Side-chain changes in a nanobody against a Sphingobacterium LuxR-type protein

Target, an HTH luxR-type domain-containing protein: MITVGIIDRDESARMETQRILDQENEVGENRIELLFDTSSGHIDRAMLAPDVLIVDIADQEPLLVEHAKNAFPKTEIIVLTELADVRTVRNCFRYGAVSYLLKQTCLPSLVSAIYITLNEGSFVSPSVNRALIEQSFKSKKVEDLLTARELQIAKGIIEGLSYKMIAQKYSISLDTVRIYIKRIYRKLQINSKGELIAQLTA

Starting nanobody: QVQLQESGGGLVQPGGSLRLSCAASGFTSSIFAYRWYRQAPGEEREFVALINVETGYTNYADSVKGRFTISRDNGKNTLYLQMNSLKPEDTAVYFCVANPRGSNPSWGQGTQVTVSS

Predicted starting complex, target first:
């Protein structure tokens, strides 16, 4: 028997999720049973740990996934939501989610996502997965161009340190800092601090 | 106010029987499942039995299978646990749990069952 909890403020979404699980129970080899079906984002002591928790983070407190993972350390967390922005997706994985489905395109795949997740896999909606991959390549571009010391100096500039303060921090001469900055600007093909900020914070 | 009231606990000899009842009231949405849990002193709460109200599906912990029966009254919000062939290991506080649609689960206060010669 597989136990499932649902946290979602949208009643019609909770009912559709239940309908999908009921259909699997008619034809599947495993019984899937709800431990709870709640609109409340509050994880209280009355809630027992399911095998899988299905969470919509829309209109919920920002740390709901982290709170759920802390309360239920062995529970596998699937995010099922309309939110597709990469920052939100990355935060959910950082806080302990292992699968991420978009309601608008992947709700029929929910049962597959449950089985994949329980077998130590991860299901991520294709458009979300593509966006995550694209962001990964953008971040690597800056790191591939700069040495470790150049990156330290670039980060110091973004944090608002003067060239003199950078020189003191890393025990190097002011002239050496200027040489690094010249190399950084040449390697990144930029002419200003604003351009540097844009490349390192994008 | 949501209320779960357990009753029917008590002292019984090994091999005896008890019937626990749980009356549910104050729920504003339908209840889709009921559960019994138990807790022995110094131990964590343990699953005993489940009934799904909508499908009639039942499930039991291995330790009570064949001895305990979960049921409910037709048309009433009353849950039962028939406990037969009771053993000293069954000594615990027994809790009724209700699962309403759209809300967190609710727990009763518990009823003591003691199996002792």
């Amino acid at each position: 028997m597989i136990t499932v909890g649902i946290i979602d403020r949208d009643e019609s979404a909770r009912m559709e999720t239940q309908r999908i699980l009921d259909q699997e129970n008619e034809v599947g080899e495993n019984r899937i049973e709800l431990l709870f079906d709640t609109s409340s984002g509050h994880i209280d002591r009355a809630m027992l740990a399911p095998d899988v928790l299905i969470v919509d983070i829309a209109d919920q407190e920002p740390l709901l996934v982290e709170h759920a993972k802390n309360a239920f350390p062995k529970t596998e967390i699937i995010v099922l939501t309309e939110l597709a922005d990469v920052r939100t997706v990355r935060n959910c994985f950082r806080y302990g989610a292992v699968s991420y489905l978009l309601k608008q395109t992947c709700l029929p795949s929910l049962v597959s996502a449950i089985y994949i997740t329980l077998n130590e896999g991860s299901f991520v909606s294709p458009s979300v997965n593509r966006a995550l991959i694209e962001q990964s390549f953008k971040s690597k571009k800056v790191e591939d161009l700069l040495t470790a010391r150049e990156l330290q100096i670039a980060k110091g500039i973004i944090e608002g340190l003067s060239y003199k303060m950078i020189a003191q921090k890393y025990s190097i001469s002011l002239d050496t800092v200027r040489i690094y900055i010249k190399r950084i600007y040449r390697k990144l093909q930029i002419n200003s601090k604003g351009e540097l900020i844009a490349q390192l914070t994008a | 106010q949501v209320q779960l009231q357990e009753s029917g606990g008590g002292l019984v000899q090994p091999g005896g029987s008890l019937r626990l009842s749980c009356a549910a009231s104050g729920f504003t949405s339908s209840i889709f499942a009921y559960r019994w849990y138990r807790q022995a002193p110094g131990e964590e709460r343990e699953f005993v039995a489940l009934i799904n109200v909508e499908t009639g599906y039942t499930n039991y912990a291995d330790s009570v299978k064949g001895r305990f029966t979960i049921s409910r009254d037709n048309g009433k919000n009353t849950l039962y646990l028939q406990m037969n062939s009771l053993k000293p290991e069954d000594t615990a506080v027994y809790f009724c749990v209700a699962n309403p649609r759209g809300s967190n689960p609710s727990w009763g206060q518990g009823t003591q069952v003691t199996v002792s010669s």

The site centres on the target's E33–T38 strand region, flanked by helix and loop residues. The nanobody's CDR3 pairs backbone to backbone with target D37 and S39, while CDR1 and CDR2 cover the stretch from F36 back to R31. Numbering is sequential along each chain, not an antibody scheme. Nothing here is measured: all structures and effects are computed predictions. Each mutant is compared with the parent sequence, the best design so far.

1. The changes are Y57->W in CDR2 and R101->H in CDR3. Y57 lies against target M1 and R31, while R101 hydrogen-bonds to target Q18 and forms a salt bridge with D37. Predicted binding is much weaker, with no reliable pose. Histidine's shorter reach and mostly neutral charge may contribute.

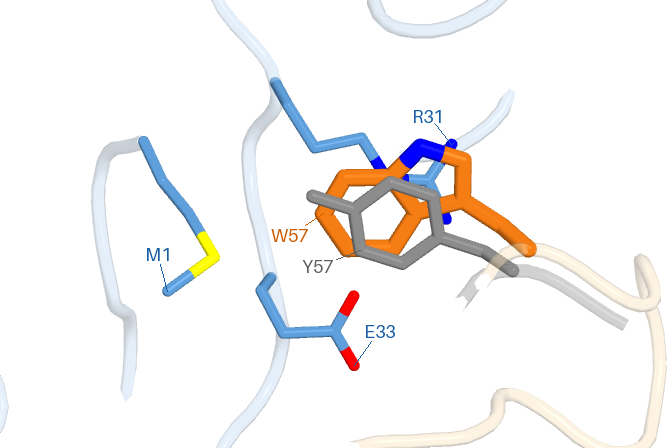
Y57->W near target M1, R31 and E33, with the old side chain gray, the new one orange and target residues blue. Each close-up shows one of several predicted models, with close polar atoms joined by dashes; the discussion ignores those that don't recur across predictions.

2. L50->F and T55->G alter CDR2, where L50 rests on target E33 and T55 grazes R31. The pair is predicted to be very harmful. The nanobody cannot be placed with confidence, and the original contacts do not explain why.

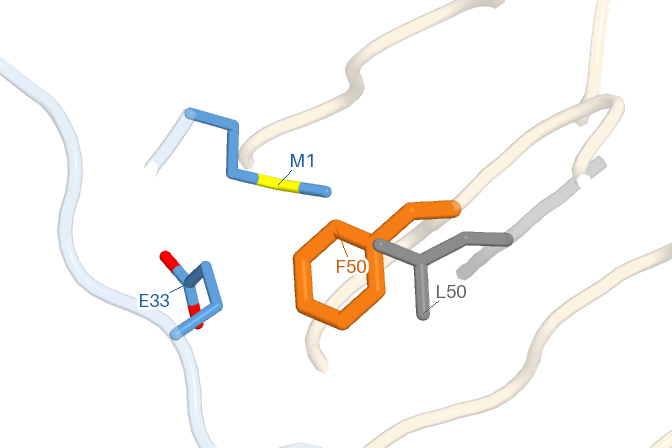
L50->F beside target M1 and E33.

3. L50->F now accompanies T55->S, at the same sites beside target E33 and R31. This combination is predicted to be harmless, though no better, so the parent sequence stays. F50 also reaches target M1 and S55 hydrogen-bonds to R31, while nanobody N104 loses hydrogen bonds. The previous failure therefore probably involves glycine at 55, perhaps through a loosened loop.

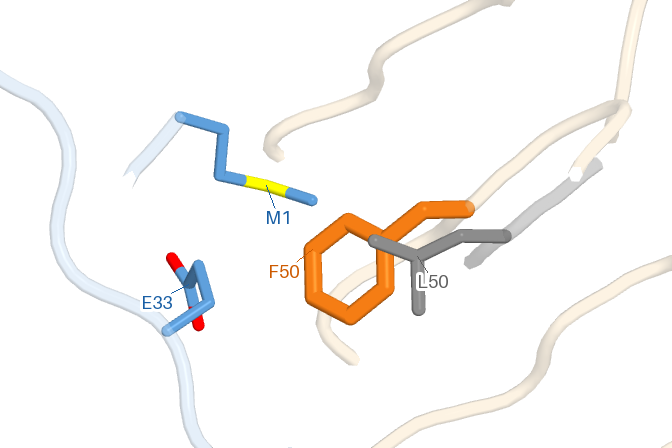
L50->F with target M1 and E33.

4. Y57->F is paired with N104->M. Y57 contacts target M1 and R31; N104, in CDR3, hydrogen-bonds to target T38, H42 and D44 and touches M47. Predicted binding is weaker. F57 trades target M1 for E33, and M104 meets F36, T38 and M47 without hydrogen bonds. The added packing may not repay the lost polar contacts.

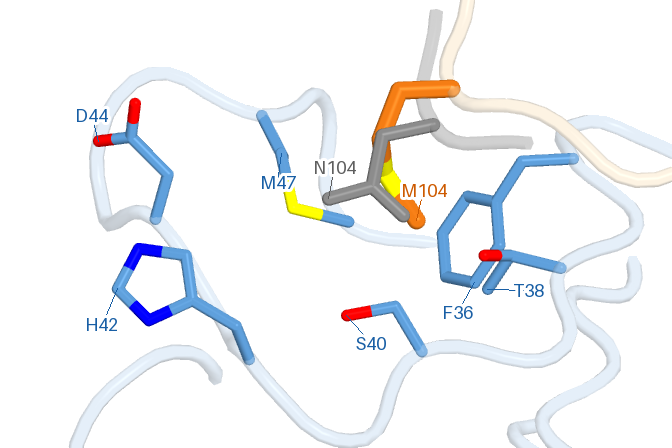
N104->M among target F36, T38, H42, D44 and M47.

5. Y57->S and R101->Y replace the ring against target M1 and R31 and the arginine linking Q18 and D37. Much weaker binding is predicted, and no dependable pose emerges. Serine offers little surface and tyrosine cannot form a salt bridge, so either could be responsible.

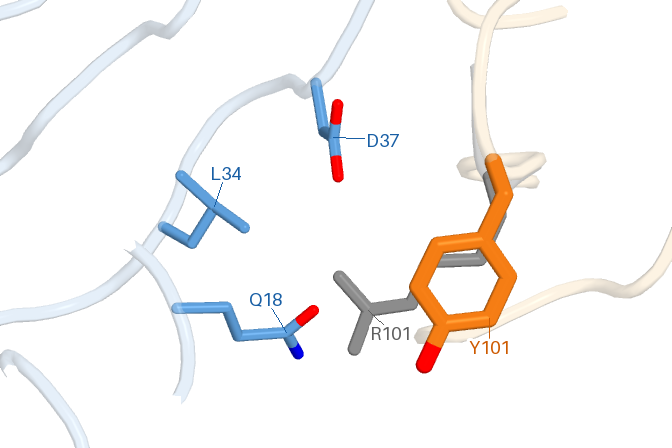
R101->Y near target Q18, L34 and D37.

6. G102->I and P105->V both fall in CDR3. The G102 backbone bonds to target D37 and S39, and P105 sits against F36. These changes are predicted to be very harmful, leaving the pose uncertain. Glycine and proline have unusual backbone preferences, so branched replacements may distort the loop.

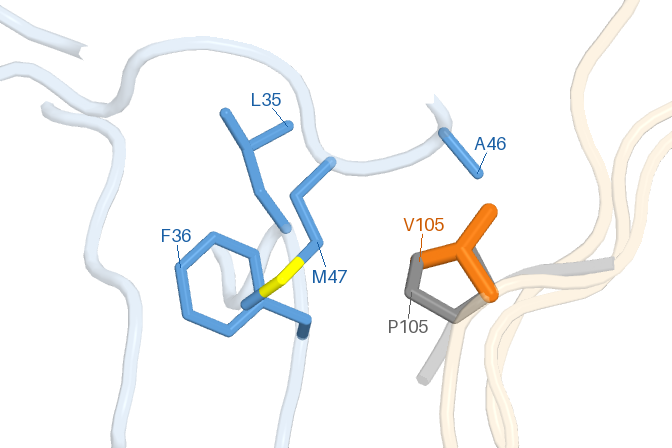
P105->V, overlaid on the parent pose, near target L35, F36, A46 and M47.

7. This mutant carries R35->I in CDR1 and L50->M. R35 hydrogen-bonds to the target's L34 backbone and contacts L35, while L50 meets E33. Predicted binding is weaker. M50 keeps its contact, but I35 only brushes target L35 and L48, suggesting that isoleucine replaces neither arginine's bond nor its packing.

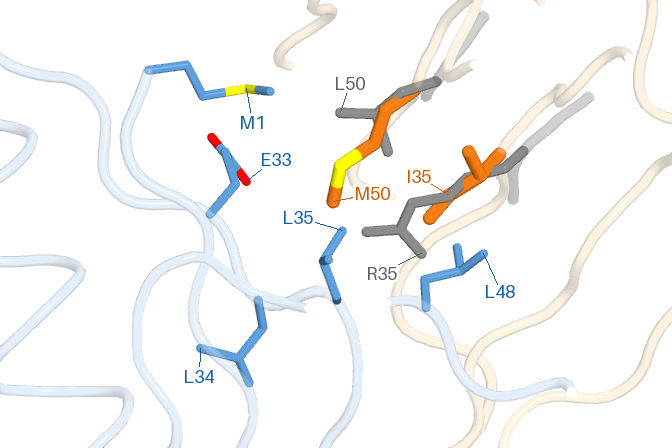
R35->I and L50->M near target M1, E33, L34, L35 and L48.

8. R101->K and N104->K change the CDR3 partner of target Q18 and D37, and that of T38, H42 and D44. The prediction is much weaker binding, without a trustworthy pose. Position 101 stays positive, so either charge alone is insufficient there or lysine suits 104 poorly.

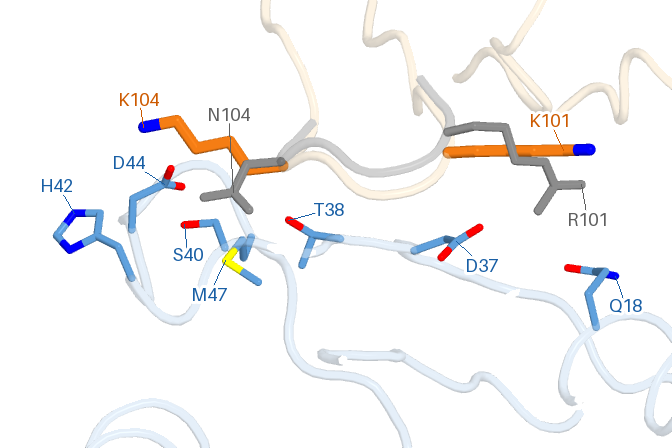
R101->K and N104->K, overlaid on the parent pose, near target Q18, D37, T38, H42 and D44.

9. R35->F and G102->K replace residues that bond to the target at L34 and at D37 and S39, respectively. Together they are predicted to be very harmful, and no convincing complex forms. A side chain at 102 may crowd the backbone pairing, although F35 could also contribute.

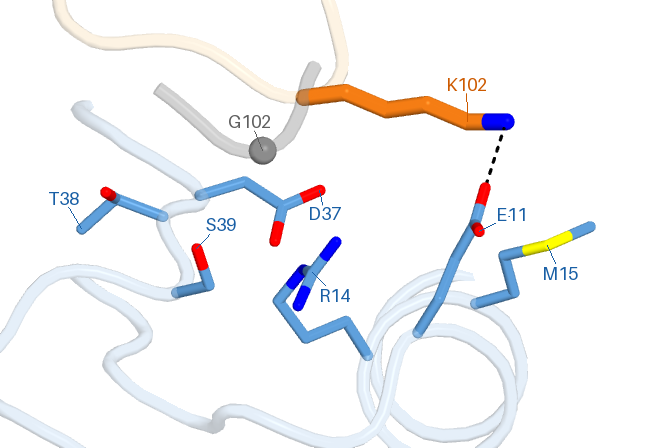
G102->K near target R14, M15, D37 and S39.

10. L50->H is combined with N104->W. L50 lies on target E33, and N104 bonds to T38, H42 and D44. Predicted binding is stronger, and this mutant becomes the parent sequence. H50 adds a hydrogen bond to target E33. W104 nestles among target I7, F36, T38, H42 and I43 and bonds to the S40 and H42 backbone. Unlike methionine, tryptophan combines broad packing with a hydrogen-bond donor, which may suit this pocket, but neither change is isolated.

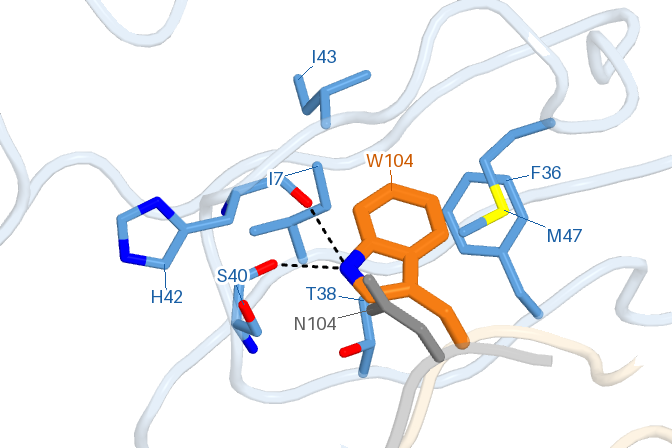
N104->W among target I7, F36, T38, S40, H42 and I43.

11. The changes are F32->L in CDR1 and R101->S. F32 covers target L34, F36 and D37, and R101 links Q18 and D37. Predicted binding is much weaker. Both smaller residues make only glancing contact, probably leaving the area around target D37 underfilled.

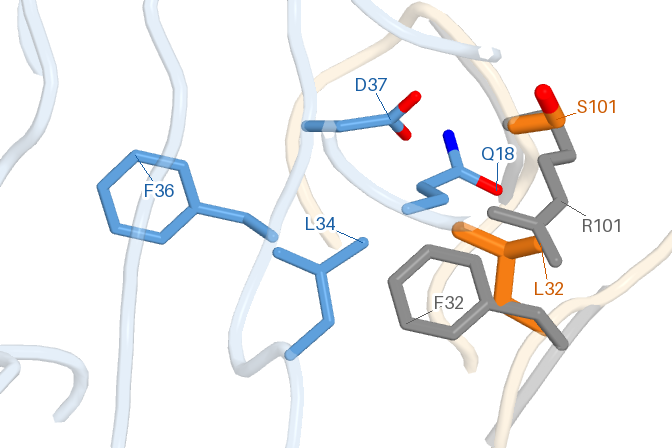
F32->L and R101->S near target Q18, L34, F36 and D37.

12. Y57->G comes with P100->V in CDR3. Y57 now contacts target M1, R31 and E33, whereas P100 just skims D37. The pair is predicted to be very harmful. G57 holds no lasting contact, nanobody N52 loses its bond to target E33, and V100 remains marginal. Lost packing at 57 or lost rigidity at 100 could be the cause.

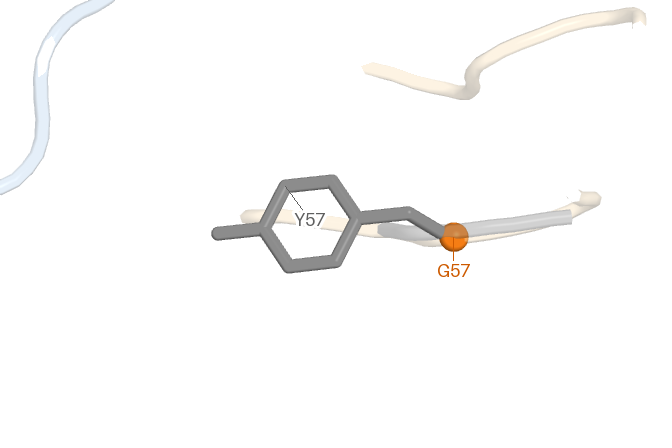
Y57->G, with the parent nanobody overlaid on the mutant's pose.

13. F32->Y and P100->R modify the ring on target L34, F36 and D37 and the proline at the edge of D37. Binding is predicted to be much weaker. Y32 gains a hydrogen bond to target D37 but leaves F36, R100 forms no salt bridge, and nanobody N52 releases target E33. Removing proline may again unsettle CDR3.

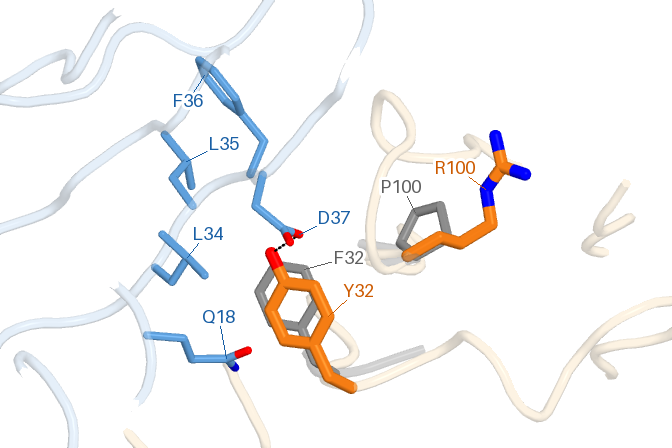
F32->Y and P100->R near target Q18, L34, F36 and D37.

14. R35->H is joined by N99->P in CDR3. R35 now bonds to the target backbone at L34 and L35, and N99 does so at L35. These changes are predicted to be harmful. H35 scarcely reaches target L35, and P99 only rests against it. The backbone bonds seem to be lost without enough packing in return.

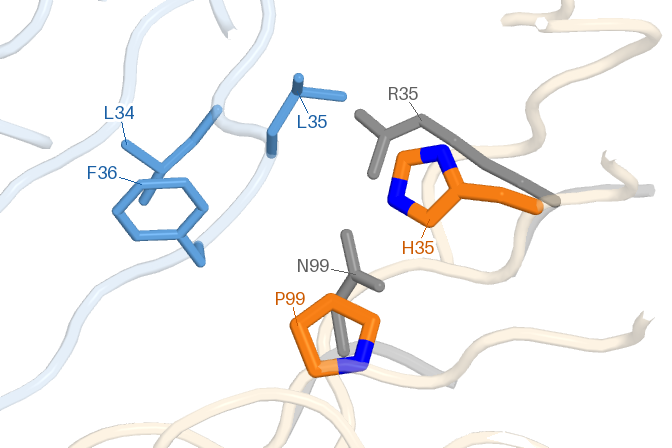
R35->H and N99->P beside target L34, L35 and F36.

15. V97->I and P105->S alter CDR3 residues that respectively graze target L48 and lie against F36. Predicted binding is much weaker. Neither replacement keeps a steady contact, the nanobody shifts, and its framework Y37 leaves target L48. The proline may help hold the loop in position.

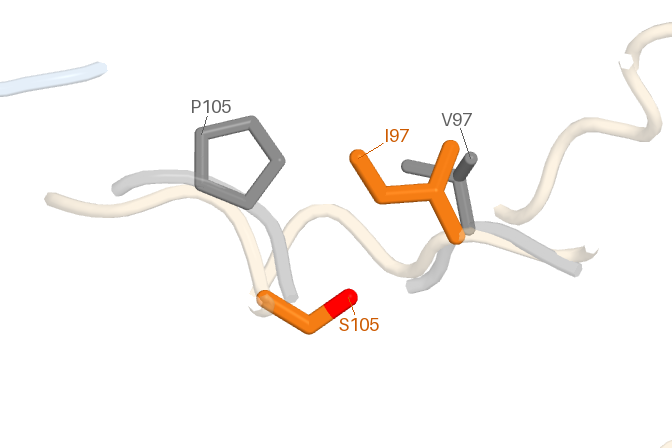
P105->S and V97->I, with the parent nanobody overlaid on the mutant's pose.

16. R35->W and Y57->R replace the arginine bonded to target L34 and L35 and the tyrosine on M1, R31 and E33. The pair is predicted to be helpful and is kept. W35 spreads across target M1, E33 and L35. R57 forms salt bridges with target D22 and E33 and contacts N25, despite the nearby positive R31. Nanobody N59 gains a hydrogen bond to target E33 as H50 and N52 lose theirs. Broad packing and charge pairing plausibly outweigh the lost bonds, though their shares are unknown.

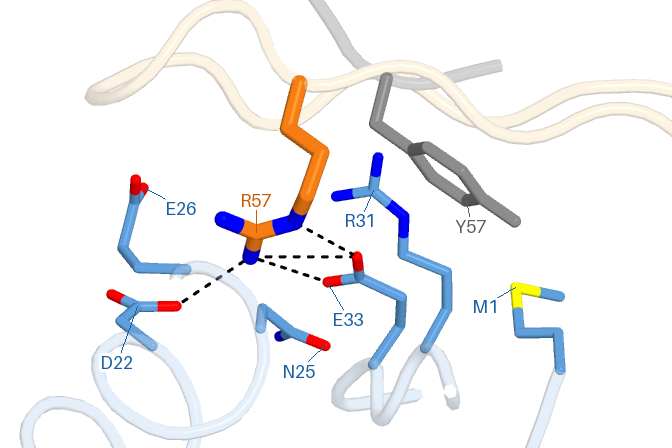
Y57->R among target M1, D22, N25, E26, R31 and E33.

Mutant 16 is the best design, carrying R35->W, L50->H, Y57->R and N104->W. Its modelled interface is confident, and predicted binding is much stronger than at the start.

Final nanobody: QVQLQESGGGLVQPGGSLRLSCAASGFTSSIFAYWWYRQAPGEEREFVAHINVETGRTNYADSVKGRFTISRDNGKNTLYLQMNSLKPEDTAVYFCVANPRGSWPSWGQGTQVTVSS

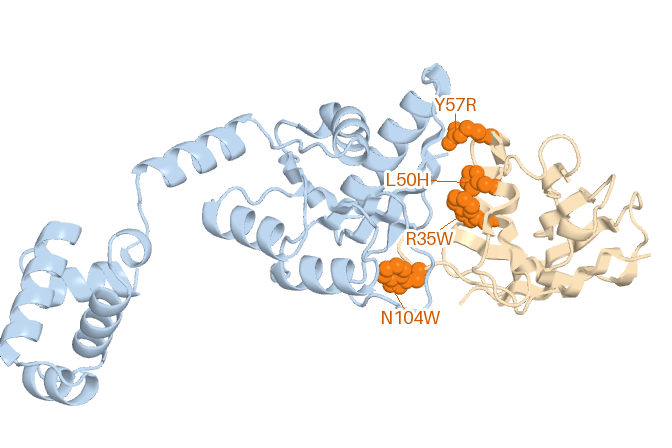
The final complex, with the target pale blue, the nanobody pale orange and the changed side chains as orange spheres.

The predictions favor a CDR3 that pairs with target D37 and S39 through G102 and S103, with tryptophan at 104 filling the pocket around target I7, F36 and I43. Nearby they favor keeping nanobody F32 over target L34 and D37, N99 bonded to the L35 backbone, R101 reaching Q18, and prolines at 100 and 105. Along the strand, the preferred set is a broad aromatic at 35 covering target M1 and L35, histidine at 50 against E33, and a long positive side chain at 57 spanning D22 and E33.

The predictions argue against side chains at 102, replacing R101, shrinking 32 or 57, glycine at 55, and residues at 35 that give up arginine's bonds without adding packing. Because every mutant carries paired changes, these preferences for single positions remain inferences.